Student: The target is an HTH tetR-type domain-containing protein from Bacillota.

Target sequence: MTVKNEIIAKAVELFAKEGYENTGVTRIVTEVGVTKPSLYHHFGSKEGLLSSILEVYGNQFIDIFKDELHYSGDLSYAIDCFVIAYIRFVKRYPMFFRLYKQLYQSPVESDSYRIVKPFYKQLLMRLELFFTEVANHHTNLKTKTTWMSYSLLGLMDTYIIHHMTLGSLKDLEDEKCRQVVKQFLYGVFA

Starting minibinder: SRYFVNLSDDDWRKFVSRFLDYIRENGRKGTKTPQEFEDALEEMLARLNAGEDLDDVLDDVLA

Folding the sequences together gives this model.
């Protein structure tokens, strides 16, 4: 593993556990066993490090939206594929998932919100693209695409965050999450 | 990043609105596949990250 990737992995862990604003560069380099100049060489700043974290993990997360949200005439199948991949990502990178949720709830004037905002915009756009394609085949959904996008993401994330905070991540099962999501969607179509 | 563009909120809204209209029209007509929509999106994001003008990119790619 490269020094750059070691810093990224440790920073994700520390930011998620201790808070982005509360975690200094000194803390990170000490935990990795490198120097501040080495970190600044790779990332330019703490904010540059956060941007690199979003590049490494955020692009993989967006790829799930890109690769799994395809409407081929079977909405239930498309949703199953997406939720399975989403839950798999969360279980593989739980500290990144916790971190990005934390960042989006930062004050709107903060550097952390400014840095995470394009990532969230991309996620929401991808959901809206998907529901717009679904609405081409279900005209009763034509005015609901934005609302469904926010609602789906919020429903899944609330279900997941429950397991991260009050439950256990190892008990998080895609089957139950898929059932909850499909009950929501059936209600919208009804 | 290939996915992250630095646009104002108004420019982002124009971008998304214009691309959603493209999907609605070409999906309704059946003239474009989902892969073609993704290819168009990736081209637009790449050109915007290279510093090209938003209106020019939208007009060229979504013609």
């Amino acid at each position: 593993m490269t020094v750059k990737n070691e810093i990224i992995a440790k920073a994700v862990e520390l930011f998620a556990k201790e808070g982005y604003e509360n975690t200094g560069v000194t803390r990170i380099v000490t935990e990795v066993g490198v120097t501040k100049p080495s970190l600044y060489h790779h990332f330019g700043s703490k904010e540059g490090l956060l941007s690199s974290i979003l590049e490494v993990y955020g692009n993989q997360f967006i790829d799930i939206f890109k690769d799994e949200l395809h409407y081929s005439g079977d909405l239930s199948y498309a949703i199953d594929c997406f939720v399975i991949a989403y839950i798999r990502f969360v279980k593989r990178y739980p500290m990144f998932f916790r971190l990005y949720k934390q960042l989006y709830q930062s004050p709107v004037e903060s550097d952390s919100y400014r840095i995470v905002k394009p990532f969230y915009k991309q996620l929401l756009m991808r959901l809206e693209l998907f529901f717009t394609e679904v609405a081409n085949h279900h005209t009763n959904l034509k005015t609901k695409t934005t609302w469904m996008s926010y609602s789906l993401l919020g429903l899944m994330d609330t279900y997941i965050i429950h397991h991260m905070t009050l439950g256990s991540l190892k008990d998080l099962e895609d089957e139950k999450c898929r059932q909850v999501v499909k009950q929501f969607l059936y209600g919208v179509f009804a | 990043s290939r996915y992250f563009v630095n646009l104002s909120d108004d420019d982002w809204r124009k971008f998304v609105s214009r691309f959603l209209d493209y999907i609605r029209e070409n999906g309704r007509k059946g003239t474009k596949t989902p892969q073609e929509f993704e290819d168009a999106l990736e081209e637009m994001l790449a050109r915007l990250n290279a510093g090209e003008d938003l209106d020019d990119v939208l007009d060229d790619v979504l013609a």

Tutor: All structures and binding effects here are predicted, not measured.

Student: The first trial is L41E, in the binder's second helix, where leucine rests against target M125. What happens?

Tutor: Predicted binding is reduced, and no reliable pose emerges. A charged carboxylate probably suits that greasy contact poorly.

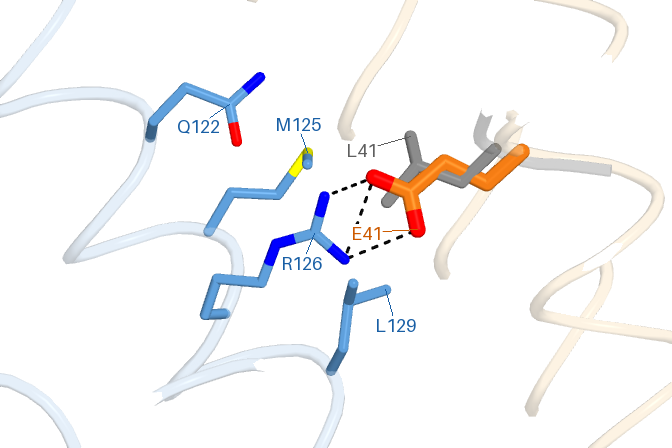
L41E near target Q122, M125, R126 and L129, with the old side chain gray, the new one orange and target residues blue. The close-ups each come from a single predicted structure, whose polar contacts are dashed; the text counts only contacts that most of the models share.

Student: And F19M? This first-helix phenylalanine sits against target L129.

Tutor: Predicted binding is improved, making this the incumbent. Methionine keeps the contact, and binder I23 gains target E133. A flexible hydrophobic chain may let the helix settle differently.

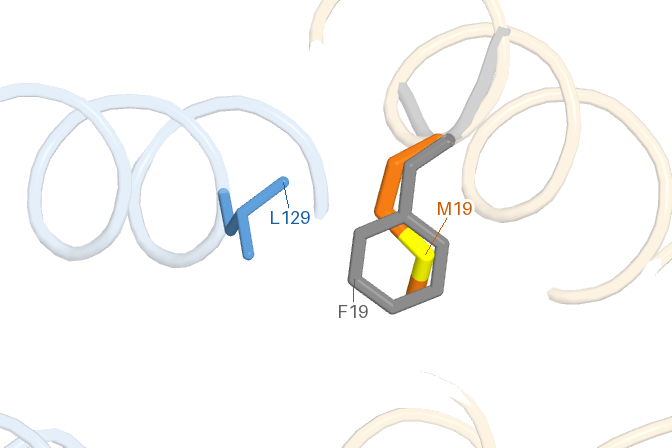
F19M beside target L129.

Student: What about Y3D+R28Y+L45I? Binder loop residue Y3 contacts target N59, I62, D63 and Q122, hydrogen-bonding to the latter two. R28 grazes target N136, and L45 brushes target Q122 and R126.

Tutor: Predicted binding is greatly reduced. Y28 gains target E133 and I45 still brushes Q122, but D3 has no lasting partner, and binder S1 and F4 lose contacts. Aspartate may be unwelcome near the target's acidic E55 and D63, though it isn't tested alone.

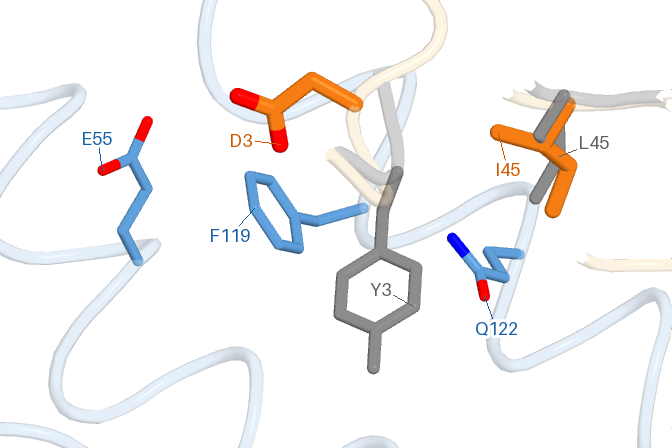
Y3D+L45I with target E55, F119 and Q122, the old binder overlaid on the new pose.

Student: What does L45K do alone, given leucine's light contact with target Q122 and R126?

Tutor: It sharply reduces predicted binding, leaving no dependable pose. Lysine might repel R126 or disturb the binder's own packing; the sparse contacts don't settle it.

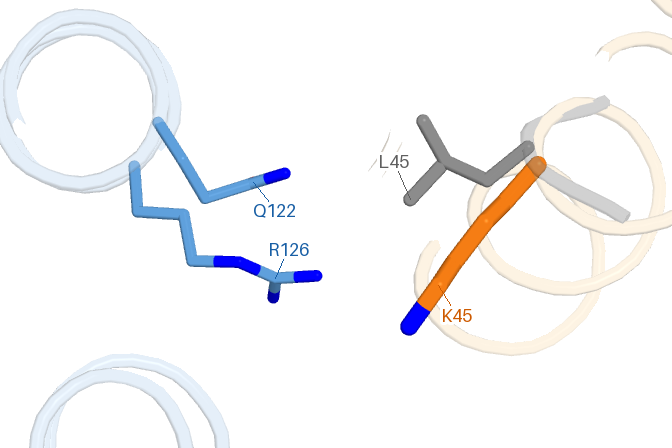
L45K overlaid on the incumbent's pose, near target Q122 and R126.

Student: Next is Y3S+D9Y+R28Q. Besides the Y3 and R28 contacts, this involves binder D9, salt-bridged to target K117 and K121.

Tutor: Predicted binding is much reduced, and the placement is uncertain. Losing those bridges could contribute, but the mutations can't be separated.

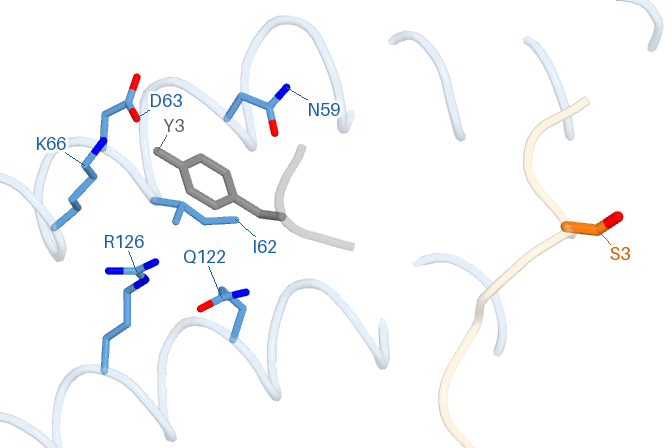
Y3S overlaid on the incumbent's pose, near target N59, I62, D63 and Q122.

Student: How about F4M+F15L+L45A? Binder F4 nestles among target L54, I62, P118 and F119, F15 meets target M125, and L45 is at the interface's edge.

Tutor: Predicted binding is heavily reduced, without a trustworthy pose. Every replacement is smaller, so lost hydrophobic packing is a plausible cause.

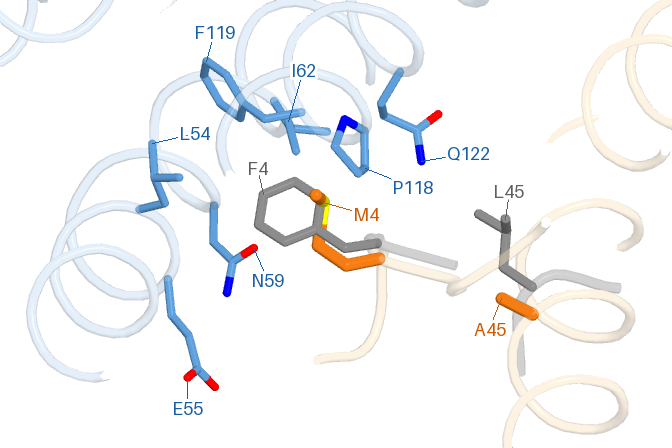
F4M+L45A with target L54, I62, P118, F119 and Q122.

Student: And D9H by itself, at the aspartate pairing with target K117 and K121?

Tutor: Predicted binding is reduced. Histidine only grazes K121, and binder L20 loses target T132. The two lysines apparently prefer a negative partner to a mostly neutral ring.

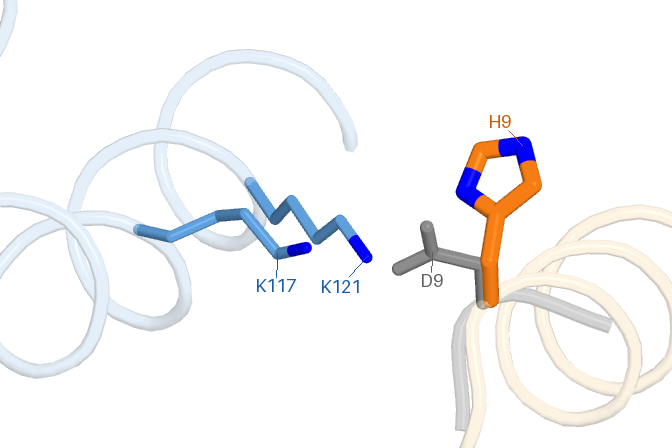
D9H beside target K117 and K121.

Student: Then R2Q+E38D+L45R? Binder R2 pairs with target D63, E38 touches target K66 and pairs with R126, and L45 lies near that same arginine.

Tutor: Predicted binding is strongly reduced, and no clear pose forms. Removing one charge pair and putting arginine near R126 could both hurt.

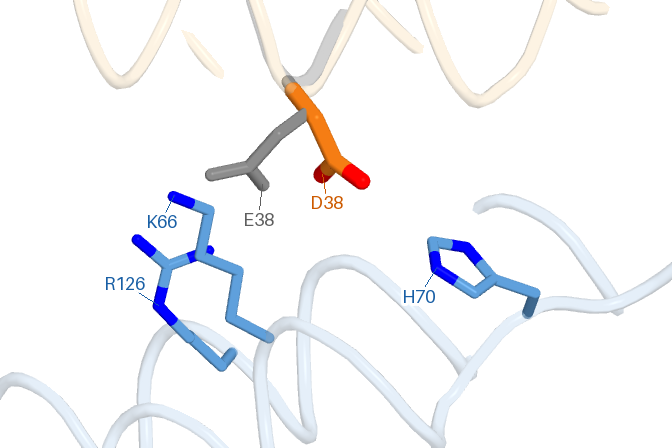
E38D near target K66, H70 and R126.

Student: What of Y3H+P34N+E42Q? Y3 lies across target N59, I62, D63 and Q122, P34 skims target E133, and E42 forms a salt bridge with target K66.

Tutor: Predicted binding is greatly reduced, with no convincing pose. Neutralizing the partner of K66 is one possible cause among the three mutations.

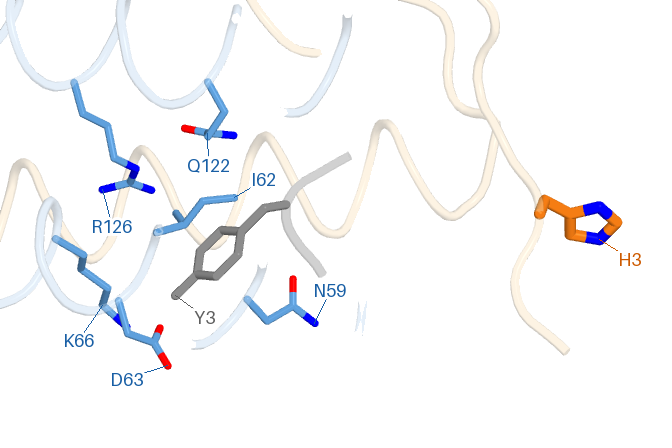
Y3H overlaid on the incumbent's pose, near target N59, I62, D63 and Q122.

Student: Now M19F+I23V+E42D. M19 touches target L129. I23 contacts target L129, T132 and E133, with a backbone hydrogen bond to N136, and E42 pairs with target K66.

Tutor: This improves predicted binding and becomes the incumbent. The restored F19 keeps L129, and V23 keeps all but E133, which binder F37 picks up. Binder L20 loses target T132. D42 now bridges both K66 and R126, so the shorter acid may fit better between them, although the gain belongs to the whole set.

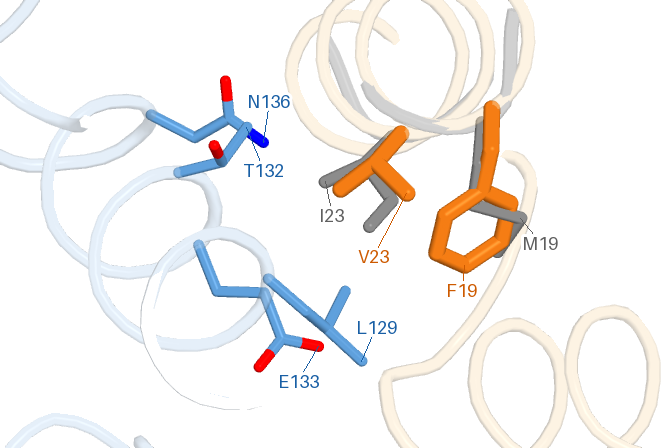
M19F+I23V with target L129, T132, E133 and N136.

Student: What follows from F4K+V23M+P34H? F4 occupies the target's hydrophobic patch around L54 and F119, V23 meets target L129, T132 and N136, and P34 rests on target E133.

Tutor: Predicted binding is severely reduced, and the pose is unresolved. Burying lysine in that patch is probably costly, though the other mutations may contribute.

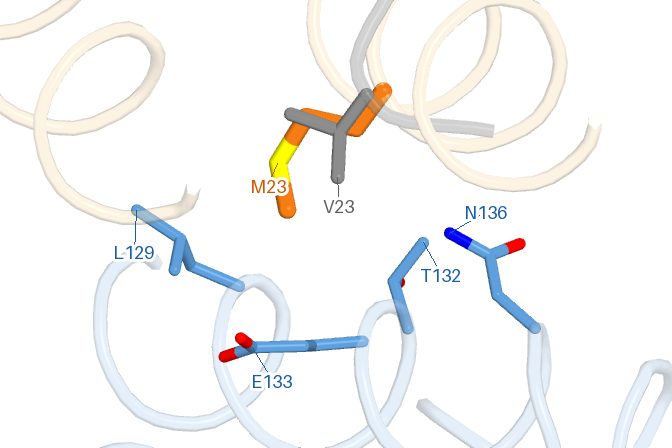
V23M near target L129, T132, E133 and N136.

Student: And L20F+E38Q+D42N? L20 lies against target E128 and L129. Both acids pair with target R126, and D42 also with K66.

Tutor: Predicted binding is much reduced, with no reliable placement. Neutralizing both acids leaves this positive patch without salt-bridge partners, a likely cost that can't be separated from L20F.

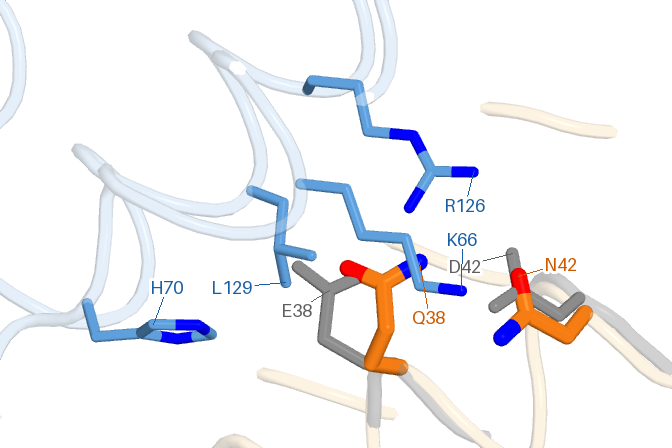
E38Q+D42N overlaid on the incumbent's pose, near target K66, H70, R126 and L129.

Student: How does F15M+L41Q+D42A fare? F15 and L41 share target M125, L41 also touches R126, and D42 bridges target K66 and R126.

Tutor: Predicted binding is reduced. M15 and Q41 keep M125, Q41 hydrogen-bonds to R126, and binder S1, W12 and F19 gain contacts. But A42 holds nothing, and the gains may not repay its lost salt bridges.

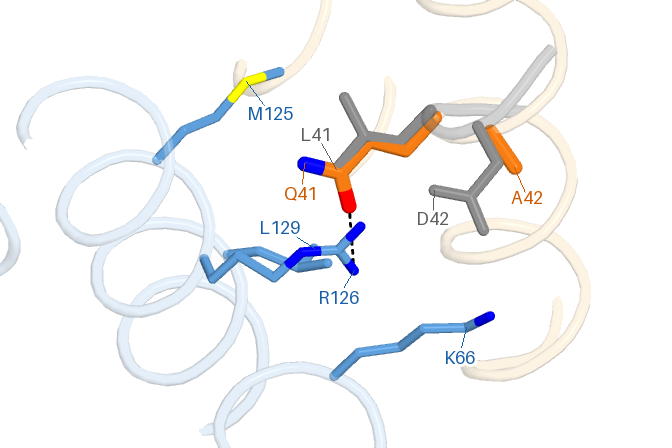
L41Q+D42A with target K66, M125, R126 and L129.

Student: What about W12Q? This first-helix tryptophan covers target K121 and M125.

Tutor: It greatly reduces predicted binding. Glutamine keeps K121 but loses M125. The binder's opening loop also shifts: R2 and Y3 find new contacts, while Y3 loses target D63 and F4 loses target I62. The broad ring probably supplies packing that steadies this end of the binder.

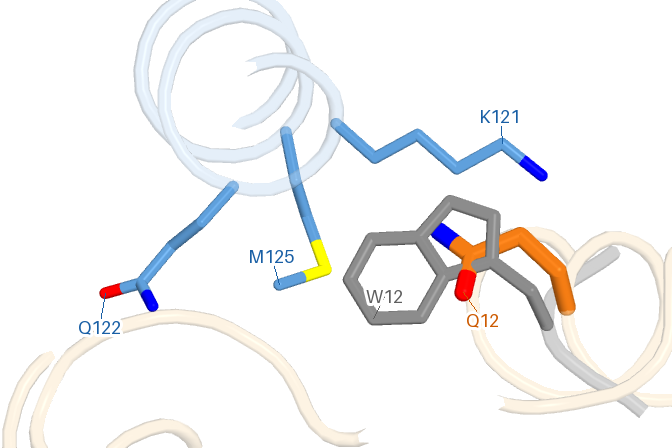
W12Q beside target K121, Q122 and M125.

Student: Next, S1N+V23P+L45V. S1 skims target E55 and N59, L45 skims target Q122 and R126, and V23 touches target L129 and T132 while its backbone bonds to N136.

Tutor: Predicted binding is sharply reduced, and no dependable pose remains. Proline may distort the first helix, though that isn't isolated.

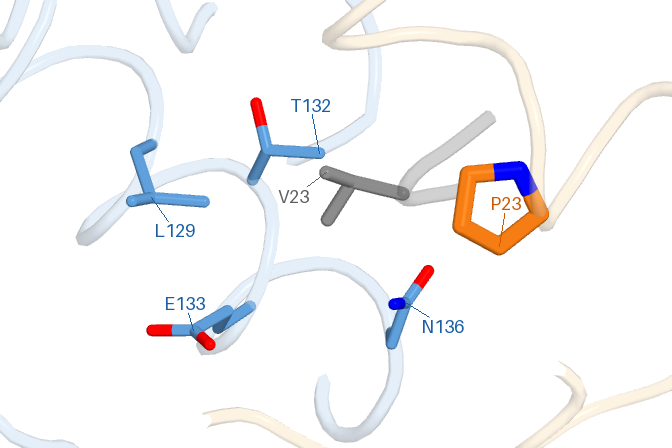
V23P overlaid on the incumbent's pose, near target L129, T132, E133 and N136.

Student: And Y3K+E38S+A63P? Y3 has its contacts with target N59, I62, D63 and Q122, E38 pairs with target R126, and the binder's terminal A63 has no steady partner.

Tutor: Predicted binding is improved, giving a new incumbent. K3 merely brushes target E55, S38 hydrogen-bonds to R126, and P63 stays clear of the target. Binder F4 adds target G58, N59 and Q122. Replacing tyrosine may let F4 seat more fully, with lysine suiting the acidic surroundings, but no single mutation can take the credit.

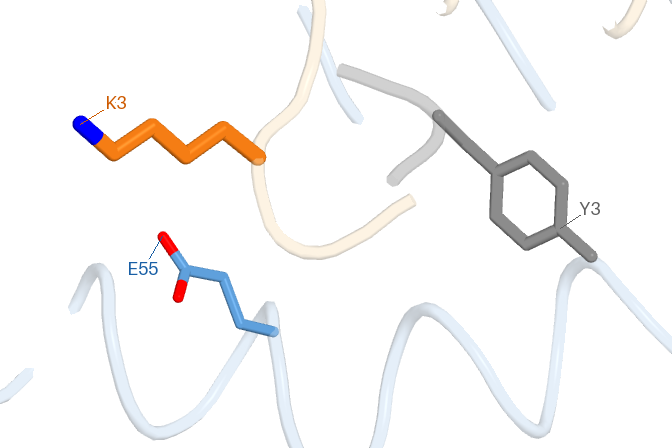
Y3K near target E55, the old binder overlaid on the new pose.

Student: What about F4N+L41Q+D42E? F4 now reaches from target L54 and I62 across to F119 and Q122. L41 touches target M125 and R126, and D42 bridges target K66 and R126.

Tutor: Predicted binding is greatly reduced. N4 retains only F119. Q41 keeps its contacts and hydrogen-bonds to R126, E42 loses the salt bridge to K66, and binder F37 loses target E133. A small polar residue leaving the hydrophobic patch uncovered seems the likeliest cost.

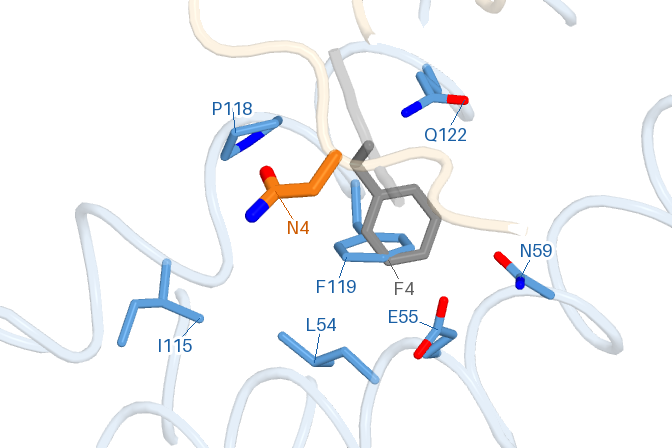
F4N with target L54, E55, N59, P118, F119 and Q122.

Student: And L7F+F15M+V23L? Binder loop residue L7 grazes target K121, F15 meets target M125, and V23 contacts target L129, T132 and N136.

Tutor: Predicted binding is strongly reduced. Neither F7 nor M15 holds a contact, and L23 loses the backbone bond to N136. Binder W12 gains target P118, but F4 loses target G58 and Q122, and D9 its bridge to K121. Altered side-chain shapes may shift the whole helix.

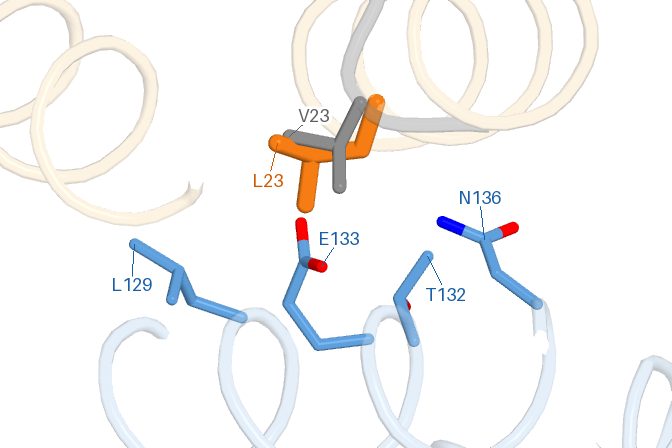
V23L beside target L129, T132, E133 and N136.

Student: Which design is best overall?

Tutor: The incumbent carrying Y3K+I23V+E38S+E42D+A63P relative to the start. Its predicted binding is greatly improved, and its interface is modelled with confidence.

Final sequence: SRKFVNLSDDDWRKFVSRFLDYVRENGRKGTKTPQEFSDALDEMLARLNAGEDLDDVLDDVLP

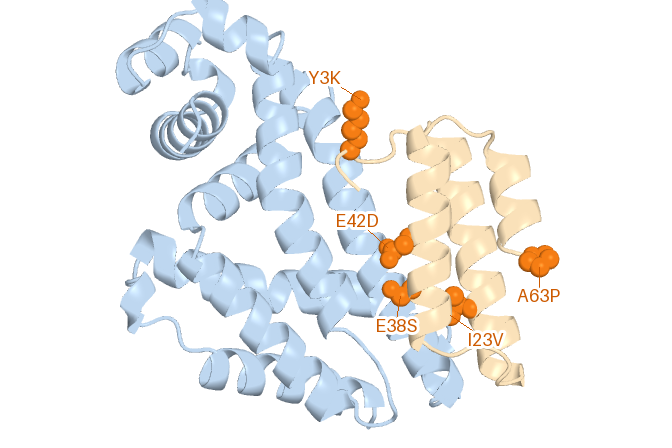
The final complex, with the target pale blue, the binder pale orange and side chains differing from the start as orange spheres.

Student: So what does this target want from a binder?

Tutor: The predictions favor a hydrophobic core with well-placed acids. Binder F4 covers the target patch around L54, I62, P118 and F119. Binder W12, F15, V16, F19 and L41 gather on target M125, with a large ring favored at 12 and either phenylalanine or methionine accepted at 19. A compact V23 fits against target L129 and T132, its backbone bonding to N136.

Binder D9 pairs with target K117 and K121, and D42 with K66 and R126. Serine can serve at binder position 38, and position 3 need not be aromatic.

Single mutations argue against glutamate at 41, lysine at 45, histidine at 9 and glutamine at 12. More tentatively, since the evidence comes from combined mutations, the predictions disfavor replacing F4 or F15, neutralizing position 42, and putting proline or longer side chains at 23.